# Designing a minibinder against chorismate mutase

A phenylalanine in a loop, surrounded by many charged side chains, marks this site on chorismate mutase from Maritalea. The starting binder is a helical protein of 81 residues.

Target sequence: MKTPKDCHTKDDVRAEIDRLDQQLISLFAERHAYVTRMAAIKTDPHEAFDPARIETVIEKVRKRALEKNLDEDQAELIWRTLIDWNVNFEKGVIAARRSQE

Starting binder: MGEFERMRAEIERKLRLAKKLAKGVNPESKFFVEQMIVLLENYFGNYLEAVRDGREDDARETFAAIMKVMKGVLAKIESSL

Folding the sequences together gives this model.
Amino acid sequence: MKTPKDCHTKDDVRAEIDRLDQQLISLFAERHAYVTRMAAIKTDPHEAFDPARIETVIEKVRKRALEKNLDEDQAELIWRTLIDWNVNFEKGVIAARRSQE
Amino acid sequence: MGEFERMRAEIERKLRLAKKLAKGVNPESKFFVEQMIVLLENYFGNYLEAVRDGREDDARETFAAIMKVMKGVLAKIESSL
Repeated sequence: MKTPKDCHTKDDVRAEIDRLDQQLISLFAERHAYVTRMAAIKTDPHEAFDPARIETVIEKVRKRALEKNLDEDQAELIWRTLIDWNVNFEKGVIAARRSQE
Repeated sequence: MGEFERMRAEIERKLRLAKKLAKGVNPESKFFVEQMIVLLENYFGNYLEAVRDGREDDARETFAAIMKVMKGVLAKIESSL
């Protein structure tokens, strides 16, 4: 593993980014397992869209980004994309389950 | 004008303002501001759906979230002119 300072070529940088992307995907997959569990707990598709909770999560993500010297706007856009995916996934799963009941 | 009609008018007014002012933001902020306006339009759609369905508490909660996000977007635009 090379630190950013020790990367001297584009290939050095790309190799480290590829390694990190693999770790990020593993974390996103774990996160999605909890989203799936939340969909199983919820009973009404409208419960999937919880804007008060969404805005609380975004406040936390922006704060963490600032603490880590990561652009807060970048972090916000990433998490809003993840959450939008989660909301639509939960709505679909809950609706499909209700139509079979 | 009833509660939800006043809320709708306020959202529409602030969306028009944000879209107009966004045209003047610096290039570094433009992408974020445009994406947040798209987000606000999506939240507005959820507001309208809640009103149509008679889900009044959902509509009020969504309005509050829209106003919170809108305040942040307008502040970002102001600092980015």

Nothing here is measured at the bench: all structures and binding effects are computed predictions. Each mutant carries replacements in the binder and is compared with the working design, the best so far.

## 1. Ala65Phe

Ala65, in the binder's third helix, touches target Pro51. With phenylalanine here, predicted binding is greatly improved, and the mutant becomes the working design. The ring reaches target Phe49 and Ile54 as well as Pro51, probably covering a nonpolar patch too broad for alanine. Elsewhere, binder Glu49 gains a salt bridge to target Lys91, while contacts with target Glu76 lapse.

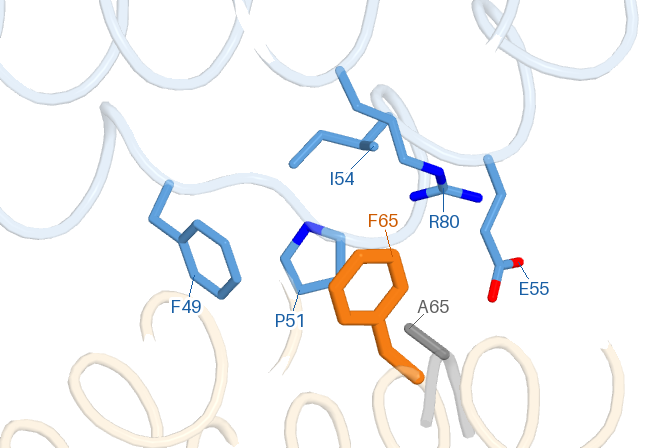
Ala65Phe near target Phe49, Pro51 and Ile54, with the old side chain gray, the new one orange and target residues blue. Dashes in these pictures mark polar contacts in a single prediction; the text counts only contacts that most of the models share.

## 2. Phe32Tyr/Glu49Ala

In the second helix, Phe32 rests against target Asp73 and Leu77, and Glu49 pairs with target Lys91. Predicted binding is reduced, so neither replacement is kept. Tyr32 hydrogen-bonds to target Glu76 but leaves Leu77, and Ala49 cannot form the salt bridge. Either loss could be responsible.

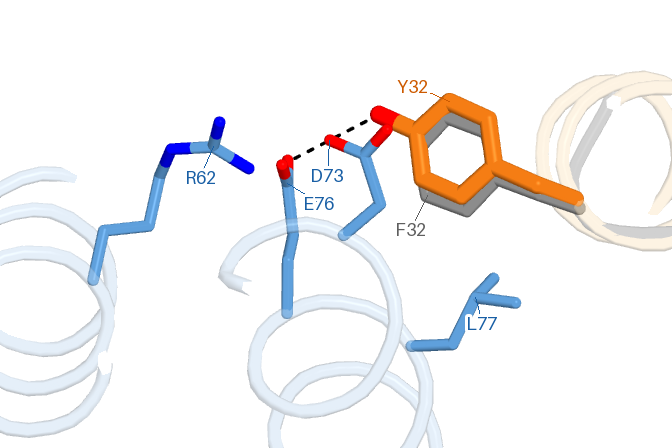
Phe32Tyr beside target Asp73, Glu76 and Leu77.

## 3. Arg55Glu/Asp58Thr/Lys68Ala

Binder loop residue Arg55 lies against target His46, which Asp58 only grazes. Lys68 forms salt bridges with target Glu55 and Glu59. The modelled interface deteriorates, and the working design stands. Thr58 and Ala68 make no lasting contact, while the binder's new Glu55 sits near target Asp44. Removing positive charge and adding negative charge probably suits this acidic surface poorly.

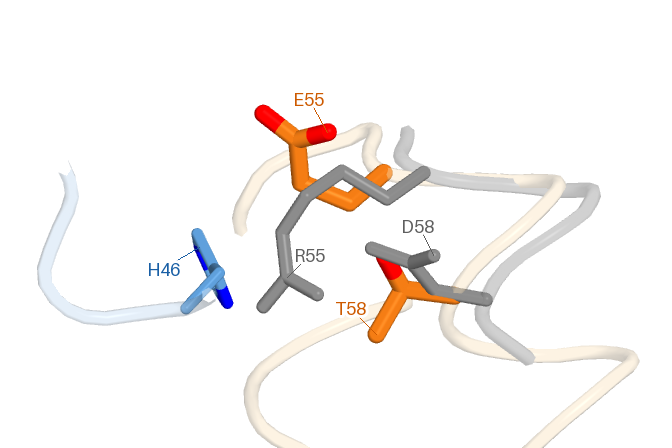
Arg55Glu and Asp58Thr near target His46.

## 4. Phe32Arg/Tyr43Glu/Glu61Tyr

Phe32 contacts target Asp73 and Leu77. Tyr43 leans on target Phe49 and hydrogen-bonds to Arg80, while Glu61 touches target Pro51. Predicted binding is sharply reduced, and the mutant is dropped. It has no reliable docked arrangement, so new contacts cannot be read. Exchanging two interface rings for charges is a plausible cause.

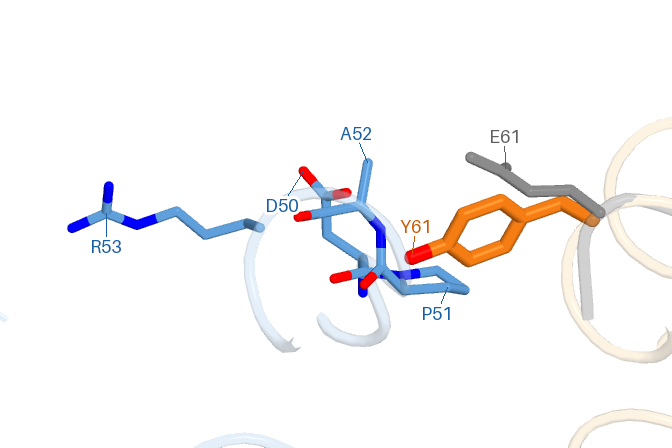
Glu61Tyr, overlaid on the earlier design's pose, near target Asp50, Pro51 and Ala52.

## 5. Asn42Arg/Arg55Tyr

Asn42, in the second helix, hydrogen-bonds to target Asp84, and Arg55 touches target His46. The modelled interface improves, and both replacements carry forward. Arg42 forms a salt bridge with Asp84 and a hydrogen bond to target Asn88. Tyr55 lies against target Asp44 and His46, hydrogen-bonding to the aspartate, and binder Asp53 also engages His46. Either replacement could supply the gain.

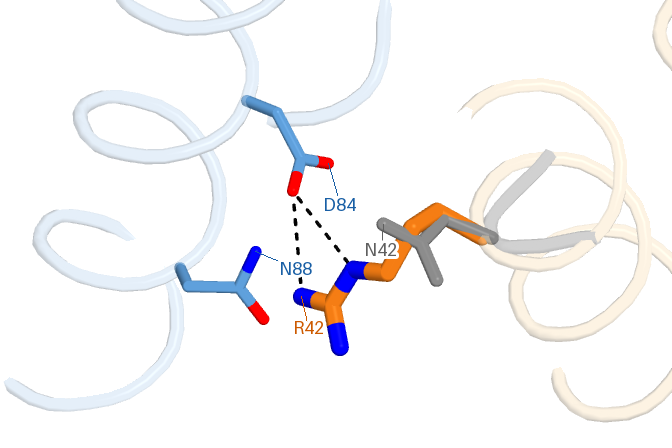
Asn42Arg beside target Asp84 and Asn88.

## 6. Glu61Lys

Glu61, in the third helix, touches target Pro51 and lies near the like charge of Asp50. Reversing its charge leaves predicted binding essentially unchanged, so glutamate stays. Lys61 finds no steady partner. Relief of repulsion may offset the lost packing, or the position may matter little.

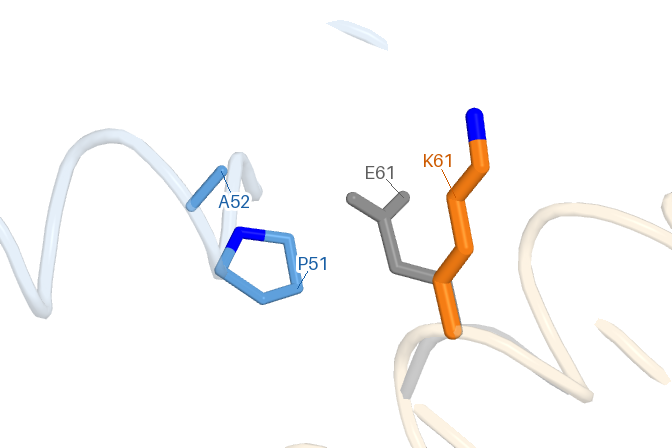
Glu61Lys near target Pro51 and Ala52.

## 7. Leu39Gly/Val69Arg/Lys76Gln

Leu39 and Val69 both rest on target Arg80, and Lys76 pairs with target Asp73. The modelled interface deteriorates badly, and the mutant is set aside. Gly39 and Gln76 lose their contacts. Arg69 gains a salt bridge to target Glu76 but brings positive charge beside Arg80. Glycine may also weaken the helix, so several causes are possible.

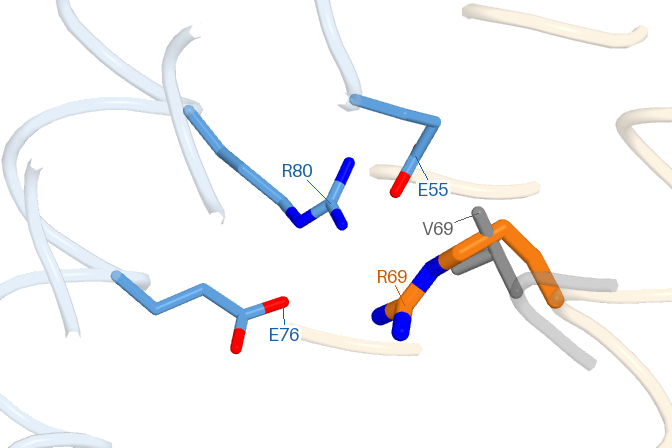
Val69Arg among target Glu55, Glu76 and Arg80.

## 8. Phe32Lys

Phe32 spans target Asp73 and Leu77. With lysine in its place, predicted binding is reduced, and the ring is retained. Lys32 forms a salt bridge with Asp73, but both it and binder Phe31 lose touch with Leu77. An exposed ion pair apparently cannot repay the lost nonpolar packing.

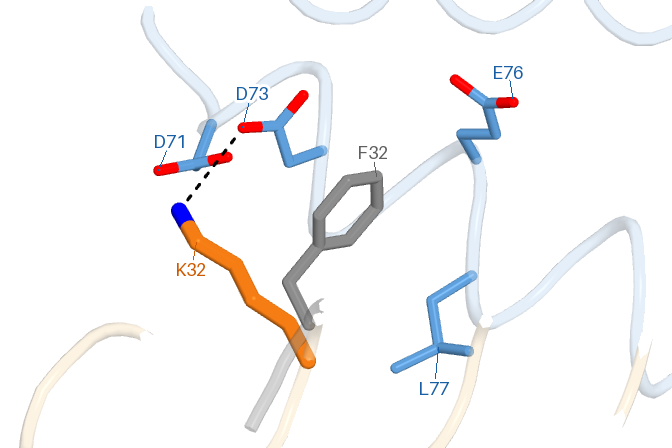
Phe32Lys near target Asp71, Asp73, Glu76 and Leu77.

## 9. Tyr55Arg

Tyr55 covers target Asp44 and His46 and hydrogen-bonds to Asp44. Restoring arginine greatly reduces predicted binding, so tyrosine stays. Arg55 packs against and hydrogen-bonds to His46 but misses Asp44, despite their opposite charges. This single replacement isolates the value of tyrosine, whose ring and hydroxyl seem to fit both partners.

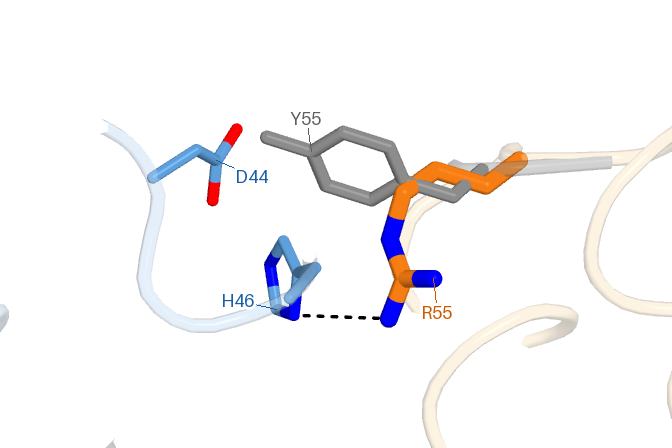
Tyr55Arg beside target Asp44 and His46.

## 10. Leu39Tyr/Tyr55Trp/Lys76Asn

Leu39 touches target Arg80, Tyr55 hydrogen-bonds to target Asp44, and Lys76 pairs with target Asp73. Predicted binding is much reduced, and nothing carries forward. Tyr39 adds hydrogen bonds to target Thr81. However, Trp55 packs without the bond to Asp44, and Asn76 scarcely reaches Asp73. These losses may outweigh the additions.

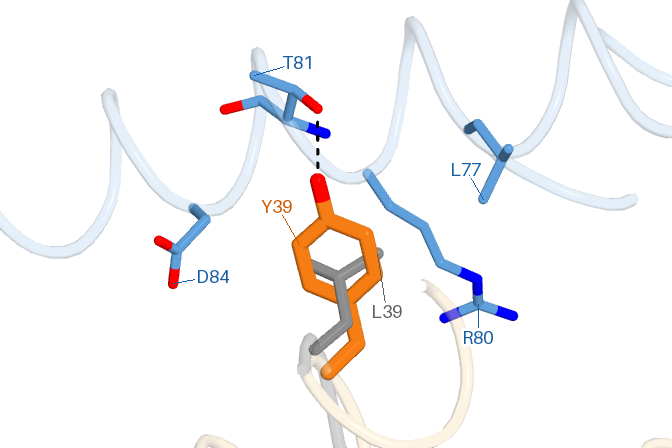
Leu39Tyr near target Leu77, Arg80, Thr81 and Asp84.

## 11. Phe32Tyr/Leu39Glu/Asn46Gln

Along the second helix, Phe32 meets target Asp73 and Leu77, and Leu39 meets target Arg80. Asn46 touches target Phe49 and hydrogen-bonds to Lys91. The modelled interface improves, making this the working design.

Tyr32 hydrogen-bonds to target Glu76 and, unlike in mutant 2, keeps Leu77. Binder Met36 gains contact with both. Glu39 still lies on Arg80, though near the like charge of target Asp84, and Gln46 preserves asparagine's contacts. Fuller coverage around Glu76 and Leu77 may explain the gain, but no replacement is isolated.

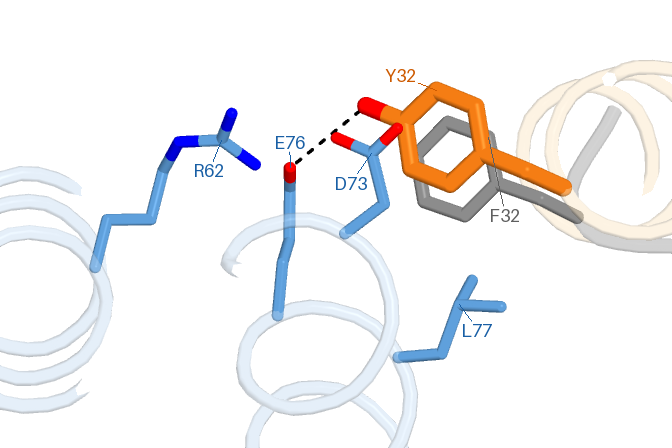
Phe32Tyr beside target Asp73, Glu76 and Leu77.

## 12. Glu39Leu/Gln46Asn/Tyr55Arg

Glu39 contacts target Arg80, Gln46 contacts target Phe49 and Lys91, and Tyr55 contacts target Asp44 and His46. Reverting all three sharply reduces predicted binding, so the working design holds. Leu39 and Asn46 keep those partners, whereas Arg55 loses Asp44. Mutant 9 suggests that losing the tyrosine could account for much of the drop.

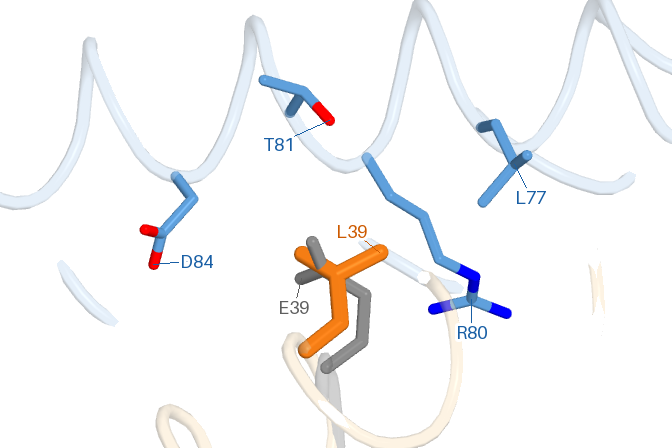
Glu39Leu near target Leu77, Arg80, Thr81 and Asp84.

## 13. Tyr32Glu/Gln46Leu/Glu49Arg

Tyr32 sits against target Asp73, Glu76 and Leu77, while Gln46 and Glu49 both bond to target Lys91. The modelled interface deteriorates severely, and the mutant is discarded. No dependable binding geometry emerges. Repulsion is a reasonable guess, since Glu32 would face acids and Arg49 a lysine, and Leu46 has no side-chain hydrogen bond to offer.

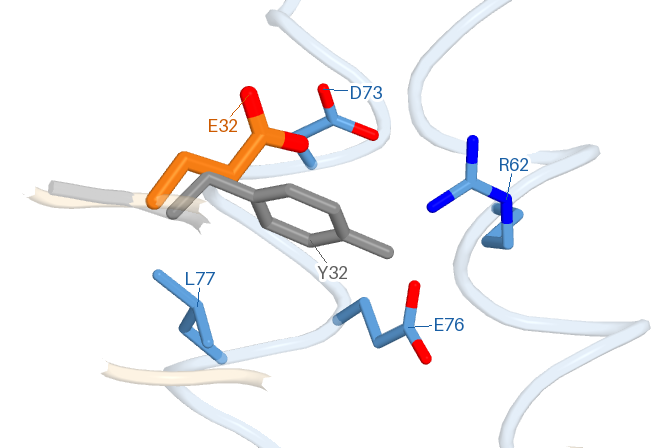
Tyr32Glu, overlaid on the earlier design's pose, near target Asp73, Glu76 and Leu77.

## 14. Gly24Asn/Gln46His/Tyr55Arg

Gly24, in the first helix, has no steady target contact. Gln46 meets target Phe49 and Lys91, and Tyr55 meets target Asp44 and His46. Predicted binding is greatly reduced, and none of the three is adopted. Asn24 remains unengaged, and the binder's new His46 keeps glutamine's partners. Arg55 again misses Asp44, making it the likeliest cause.

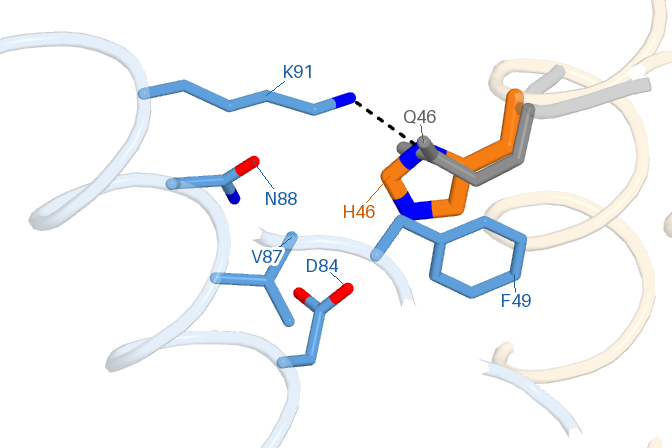
Gln46His near target Phe49, Asp84 and Lys91.

## 15. Gln35Met/Glu39Leu/Gln46His

Gln35 touches target Leu77, Glu39 touches target Arg80, and Gln46 touches target Phe49 and Lys91. Predicted binding is about unchanged, so the working design remains. All these contacts persist, and binder His46 adds a hydrogen bond to target Asp84. The positions seem tolerant, although opposing effects could cancel.

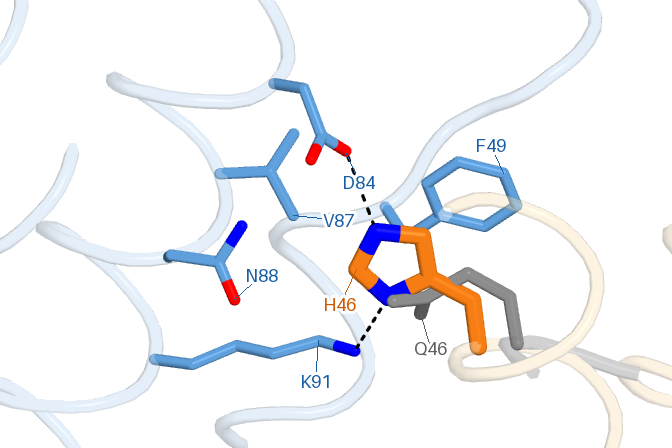
Gln46His beside target Phe49, Asp84 and Lys91.

## 16. Lys76Asp

Lys76, late in the third helix, forms a salt bridge with target Asp73. With aspartate here, the modelled interface deteriorates markedly, and lysine is kept. Asp76 has no stable contact, and binder Tyr32 loses its packing against target Glu76. The long, positive side chain probably secures this end of the interface, as mutants 7 and 10 also suggest.

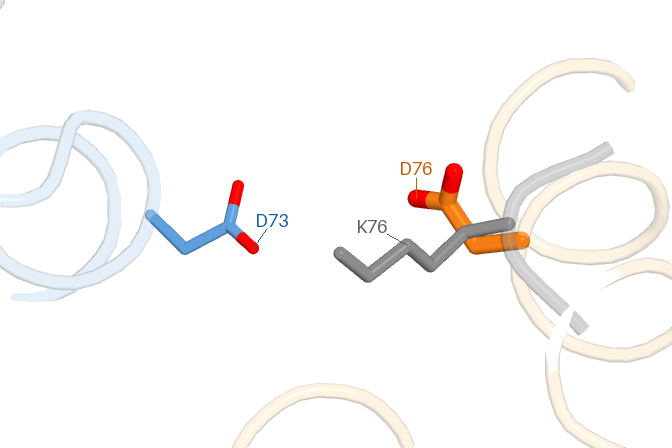
Lys76Asp near target Asp73.

## What the target wants from a binder

The best design is mutant 11, which carries Phe32Tyr/Leu39Glu/Asn42Arg/Asn46Gln/Arg55Tyr/Ala65Phe. Its predicted binding is greatly improved over the start, and its interface is modelled with confidence.

Final binder: MGEFERMRAEIERKLRLAKKLAKGVNPESKFYVEQMIVELERYFGQYLEAVRDGYEDDARETFAFIMKVMKGVLAKIESSL

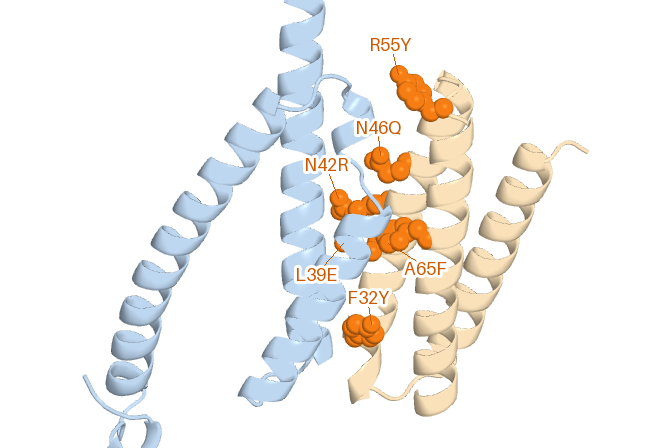
The final complex, with the target pale blue, the binder pale orange and side chains that differ from the start as orange spheres.

The predictions most clearly favor phenylalanine at binder position 65, against target Phe49, Pro51 and Ile54, tyrosine at 55, across target Asp44 and His46, and lysine at 76, opposite target Asp73. They also favor an aromatic ring at 32, over target Leu77.

Evidence from combined replacements supports keeping Tyr43 against target Phe49 and Arg80, Glu49 opposite target Lys91, and Lys68 opposite target Glu55. Binder positions 35, 39, 46 and 61 appear more permissive, although the side chains tolerated at 46 all hydrogen-bond to Lys91. Arg42 makes no steady contact in the final model, so its value is uncertain.

The predictions argue against trading interface rings for charged side chains, removing established salt bridges, or adding acids opposite the target's acidic patches. An extra hydrogen bond or ion pair is not enough when existing contacts are lost to make it.